Our target is the KEOPS complex Pcc1-like subunit from Archaea.

Target sequence: MKPESQLTFSFETHTEAAALGSVLRPEIKSDSRVKTMLEIKDSQLLLTINATDRNAFRSTVNSYARWIRLYEDIGGIE

Starting nanobody, numbered sequentially along the chain: QVQLVETGGGLVQAGGSLRLSCAASGNTLSNFEVGWFRQAPGKQRELVAAIFLSGGTYYADSVKGRFTISRDNTKGSVYLQMNSLKPEDTAVYYCAALEEGGDIDFKAYWGRGTQVTVSS

The predicted pose of the binder on its target:
Amino acid sequence: MKPESQLTFSFETHTEAAALGSVLRPEIKSDSRVKTMLEIKDSQLLLTINATDRNAFRSTVNSYARWIRLYEDIGGIE
Amino acid sequence: QVQLVETGGGLVQAGGSLRLSCAASGNTLSNFEVGWFRQAPGKQRELVAAIFLSGGTYYADSVKGRFTISRDNTKGSVYLQMNSLKPEDTAVYYCAALEEGGDIDFKAYWGRGTQVTVSS
């Protein structure tokens, strides 16, 4: 069994999901320790993360979470 | 506590260039993810460029090929080189730094902003 984790983020619109996807895409990597896939489905952003160890997984998730949080904060500021 | 300072803004003719600098008072940005945002009057603040801890970069479509974000790890500063400037680039530019705290600790620091005005 290969370890795999999926993170799903739901937004109100496809445009919001796609915008965040564009910000995160430079962080999408495939190497010997981490393979990450990003998909936009309707108004959802799906991240699939396959990592060989816990530290690689945590580092990857934490990087995405920081930018998602910031992007949500900016999107809510008017 | 981190205070960010933007420098390098000003008035420039269309087609000209400016380089913005972001520095942390009493700290280094080498361990931060940094983004440059801009806000024109009456518009929402938008992310223009970002540099990640991995070294990856992001650019908004409106600035690709004209703007370049980079780090100076020796000085601990982050720069935004803005070439081929257009009047549409007129805005207050802010840097934001995302602190690498504990695994769940997500703090962002903002600068006060620097005005960029591009005249035709």

Nothing here has been tested at the bench: every structure and every effect on binding is a model's prediction.

## Mutant 1: Y58L

With Y58L adopted, the binder is predicted to hold the target more tightly. The starting design cannot be placed reliably, but now L58, in CDR2, rests against the target's L24 and Y64. Leucine plausibly suits this greasy patch between a loop and a helix. This becomes the parent.

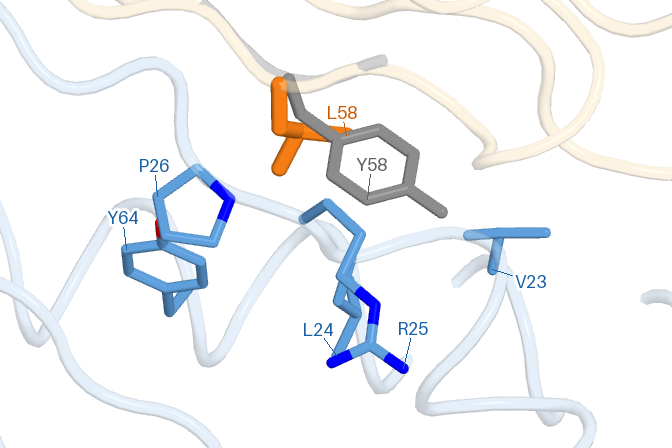
Y58L near target L24 and Y64, the old binder laid onto the new pose, with the old side chain gray, the new orange and target residues blue. These views use one predicted model apiece and draw its polar contacts as dashes; only those that persist from model to model count as bonds in the text.

## Mutant 2: F106L

The F106L change hurts predicted binding badly. In the parent, this CDR3 ring lies against the target's R66 and R69; with leucine, no dependable pose emerges. Arginines often stack on aromatic faces, which leucine lacks. We keep F106.

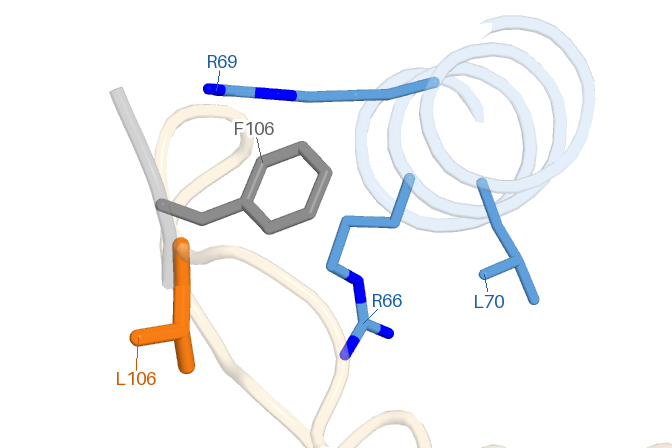
F106L beside target R66, R69 and L70.

## Mutant 3: I104T

For I104T, the predicted effect is neutral. CDR3 trades a backbone hydrogen bond to target R69 for contact between threonine and target A65, while binder D61 leaves target R25. The parent stands.

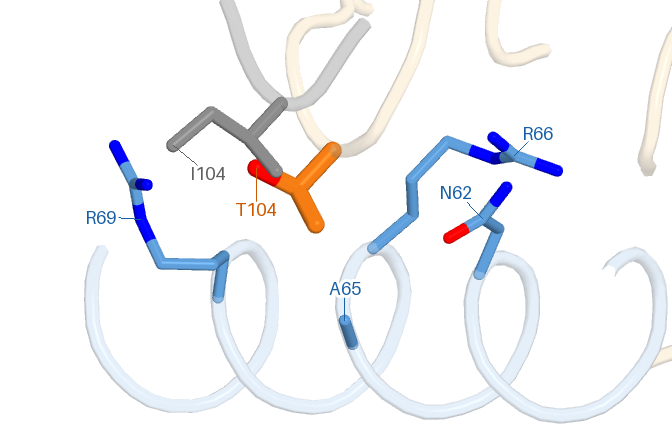
I104T with target N62, A65, R66 and R69.

## Mutant 4: G56E

Engineer in G56E, and the target is expected to find a tighter partner. The CDR2 glycine makes no lasting contact, whereas glutamate reaches a target loop and hydrogen-bonds to S32, which probably explains the gain. We carry E56 forward.

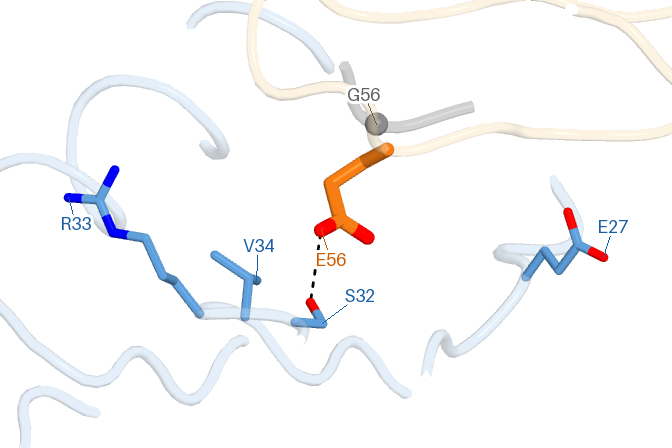
G56E near target E27, S32 and V34.

## Mutant 5: L58F

With L58F, predicted binding drops sharply. Leucine nestles among the target's L24, P26 and Y64, but the phenylalanine mutant cannot be placed with confidence. The contacts do not tell us why the ring fails in this parent. Leucine stays.

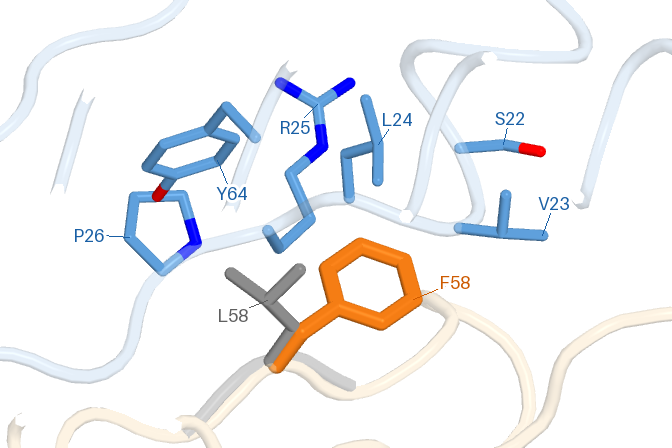
L58F, laid onto the earlier pose, near target L24, P26 and Y64.

## Mutant 6: Y59R

Y59R likely makes a better binder than the parent. Both CDR2 residues pair their backbone with target R25 and lean on target E27. Binder L58 now also touches R25, while binder G55 loses its backbone bond to target K29. Arginine's positive charge may suit the acidic E27, though no salt bridge appears. This is the new parent.

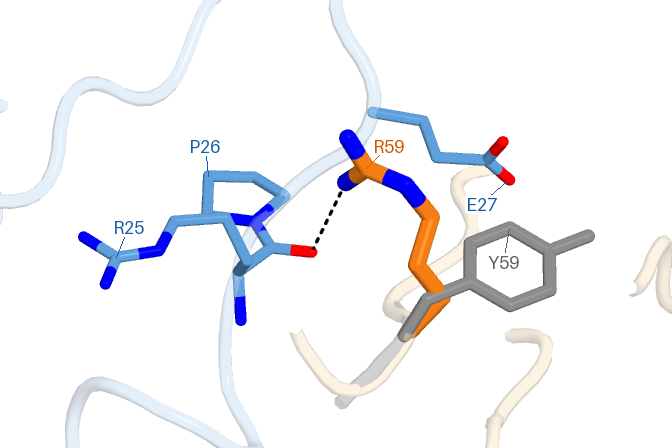
Y59R alongside target R25, P26 and E27.

## Mutant 7: L58I and E100I

Once L58I and E100I are adopted, the modelled binding is tighter. I58 keeps the target's L24, R25 and Y64 but lets go of P26. In CDR3, E100 has no steady partner, whereas I100 lies against target R66, which binder L98 releases. Binder G55 and D103 gain backbone bonds to target K29 and R66, and binder D61 touches target R25. We cannot split the credit, and both mutations go forward.

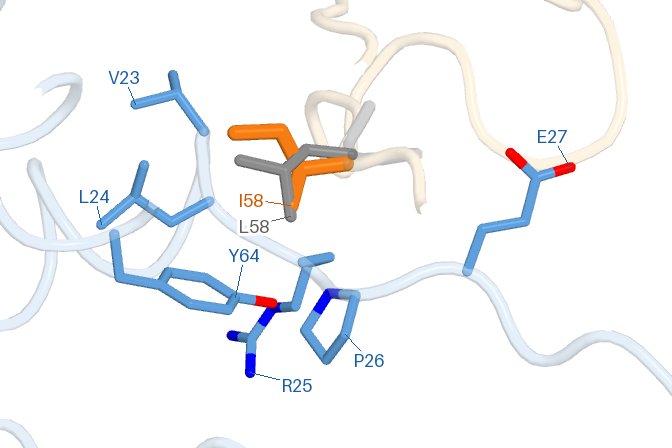
L58I among target L24, R25, P26 and Y64.

## Mutant 8: I104T

In this parent, I104T is neutral for predicted binding. Threonine keeps isoleucine's contacts with target N62 and A65 but loses the backbone bond to R69. Binder L47 meets target Y71, and binder D61 leaves target R25. Apparently a smaller, more polar residue serves equally well. We retain I104.

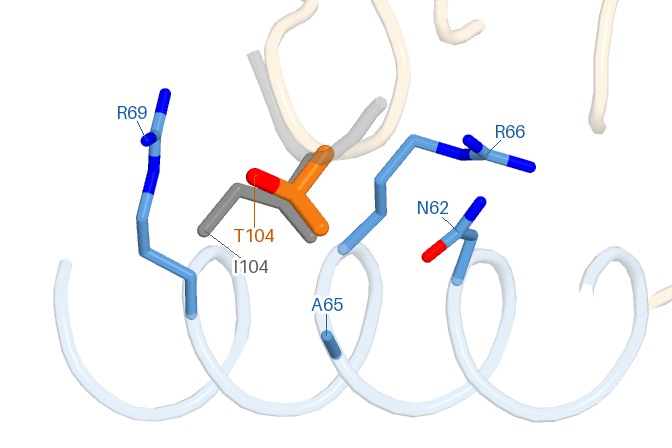
I104T next to target N62, A65 and R69.

## Mutant 9: D103G

D103G has essentially no computed effect. This CDR3 position bonds to target R66 through its backbone, which glycine can do too, although neighboring binder I104 loses its bond to target R69. The parent is unchanged.

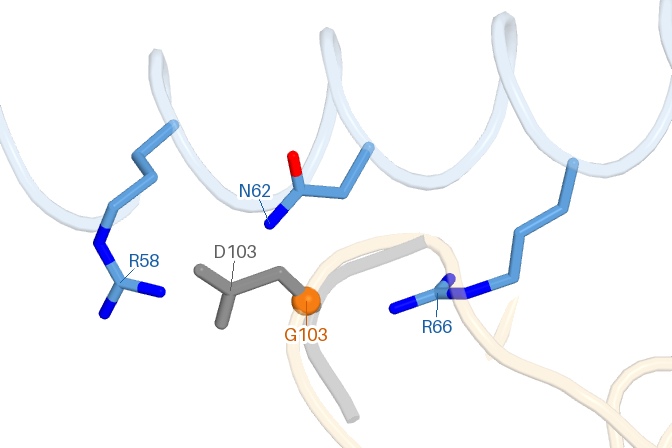
D103G near target R58, N62 and R66.

## Mutant 10: G35D

Introduce G35D, and the target is predicted to find a far looser partner. The CDR1 glycine only grazes target W67, and with aspartate there is no trustworthy pose. Perhaps a side chain, especially a charged one, crowds that large ring. Glycine stays.

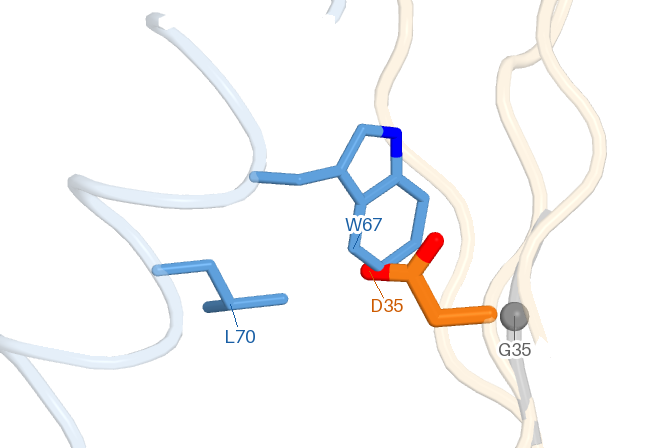
G35D, laid onto the earlier pose, by target W67 and L70.

## Mutant 11: D103Q

With D103Q, predicted binding stays put. The backbone bond to target R66 survives, and binder L47 picks up target Y71. As with glycine, the negative charge here seems dispensable. We keep the parent.

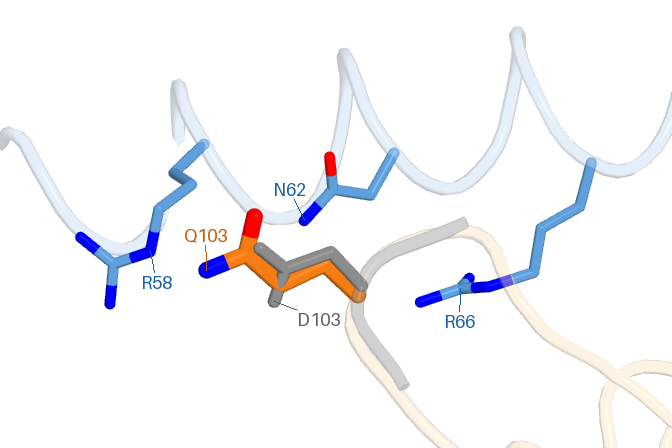
D103Q with target R58, N62 and R66.

## Mutant 12: G55A and I100L

G55A with I100L likely binds on par with the parent. A55, in CDR2, preserves the backbone bond to target K29, and L100 still lies against target R66, though binder D105 loses its salt bridge to target R69. Neither mutation is kept.

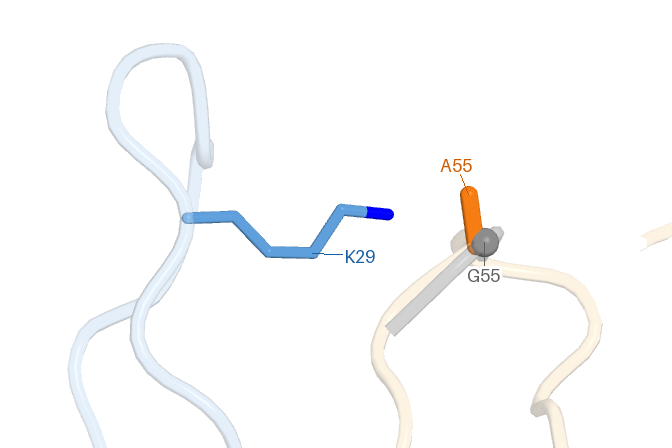
G55A beside target K29.

## Mutant 13: S54Y

With S54Y in place, the binder is predicted to bind as before. The CDR2 serine just brushes target S59, while tyrosine spreads across target R33, N55, A56 and S59. Binder E56 switches its hydrogen bonding from target S32 to T36 and Y64. Extra contact, then, need not pay. S54 remains.

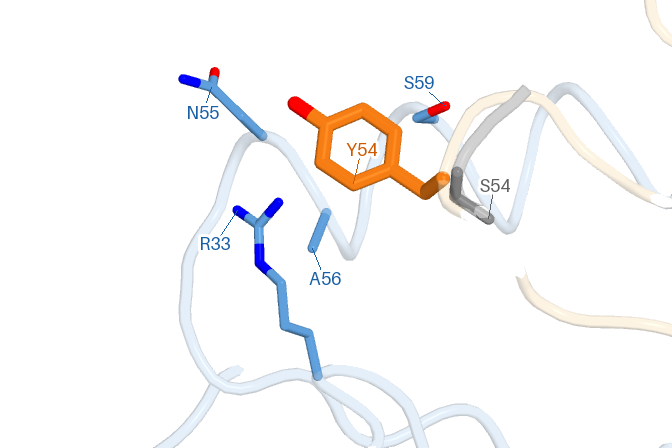
S54Y against target R33, N55, A56 and S59.

## Mutant 14: I58G

The I58G change severely hurts predicted binding. Isoleucine fills the space by target L24, R25 and Y64; glycine merely skims V23 and P26. Binder F52 shifts from target S63 and Y64 to L24 and E27, binder E33 stops resting on target S63, and binder L98 meets target L70. Emptying this hydrophobic site seems to unsettle the wider interface. We keep I58.

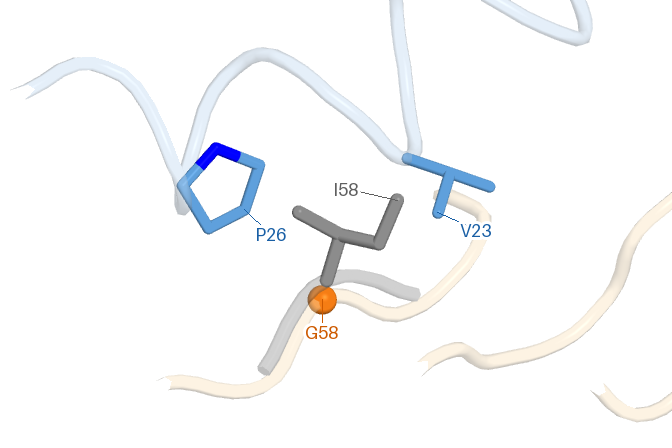
I58G near target V23 and P26, with the old binder laid onto the new pose.

## Mutant 15: I58Y and I104E

The forecast for I58Y with I104E is strongly unfavorable. In the parent, I58 touches target L24, R25 and Y64, and I104 touches target N62 and A65 and bonds to R69. The mutant has no reliable pose. Tyrosine is suspect, since the starting design also has it, but the glutamate could equally be responsible. We discard both.

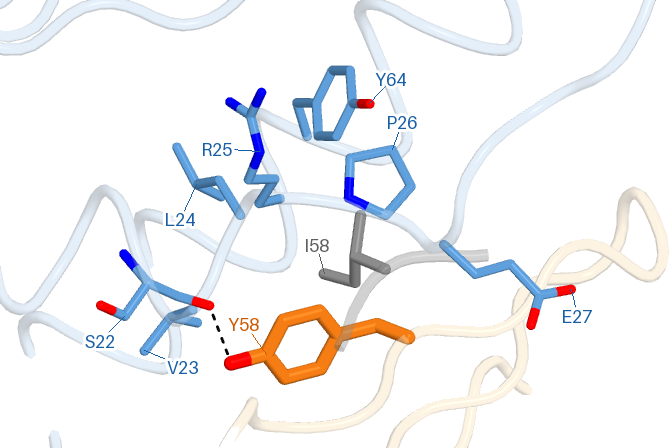
I58Y near target L24, R25 and Y64.

## Mutant 16: I58F

Build in I58F, and the target should find a tighter partner, the model predicts. Phenylalanine keeps target L24 and Y64 and exchanges R25 for W67, plausibly joining an aromatic cluster. This comes despite binder G55 and I104 losing their backbone bonds, and binder D61 its packing against target R25.

Remember that phenylalanine fares badly in mutant 5. The two mutants differ only by Y59R and E100I, so context evidently matters, although the contacts do not show how. This becomes the parent.

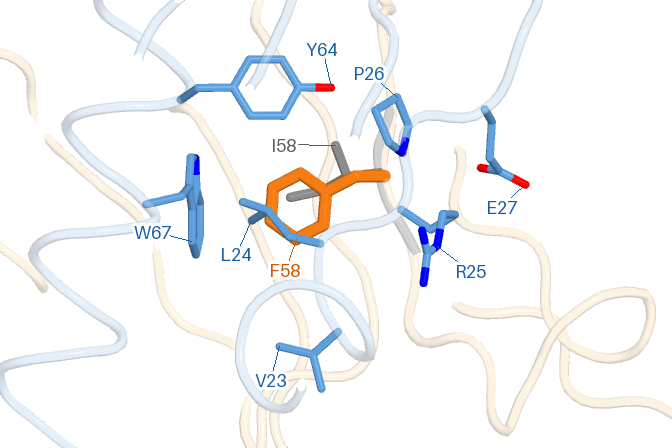
I58F among target L24, Y64 and W67.

## Mutant 17: E33K and G35Y

With E33K and G35Y, predicted binding falls steeply, and no convincing pose remains. In the parent's CDR1, E33 hydrogen-bonds to target S63 and W67 and forms a salt bridge with R66, while G35 lies lightly against W67. Lysine could repel R66, and tyrosine could crowd W67; we cannot separate the two. The parent stands.

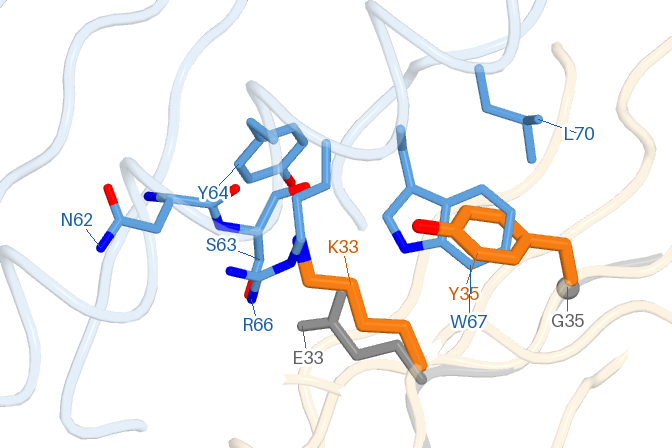
E33K and G35Y, laid onto the earlier pose, near target S63, R66 and W67.

## What the target wants

The best design overall is mutant 16, carrying G56E, Y58F, Y59R and E100I. It is predicted to bind far better than the start, with a confidently modelled interface.

Final sequence: QVQLVETGGGLVQAGGSLRLSCAASGNTLSNFEVGWFRQAPGKQRELVAAIFLSGETFRADSVKGRFTISRDNTKGSVYLQMNSLKPEDTAVYYCAALEIGGDIDFKAYWGRGTQVTVSS

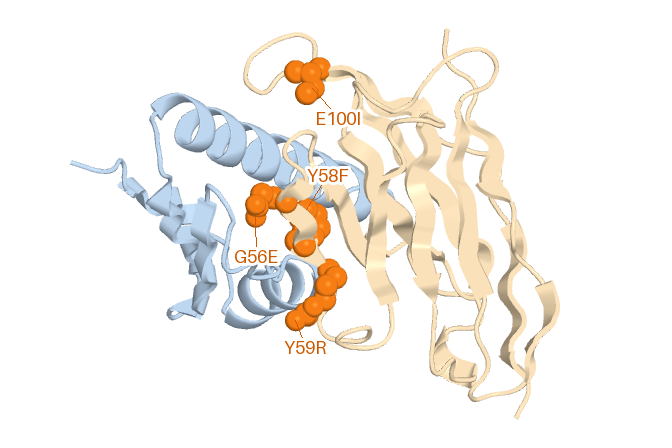
The final complex, target pale blue and binder pale orange, with side chains that differ from the start as orange spheres.

The predictions favor hydrophobic cover for the target's helical face around Y64, W67, L70 and I74, supplied by binder F37, L47, A50, F52, F58, L98 and W110. Position 58 wants a substantial nonpolar side chain: leucine and isoleucine serve, and phenylalanine does best, but only in the later context.

Along the target's loop, the model favors backbone pairing through binder T57, R59 and D61, with arginine at 59 beside target E27 and glutamate at 56 reaching target S32. The target's R66 and R69 are met by the acidic binder residues E33 and D105, the aliphatic I100, and an aromatic ring at 106. Binder positions 54, 55, 103 and 104 look more forgiving, though the neutral swaps there gain nothing.

The predictions argue against glycine at 58, leucine at 106 and adding a side chain at 35. Tyrosine at 58 also looks unfavorable, and lysine at 33 and glutamate at 104 deserve caution, though neither is tried alone.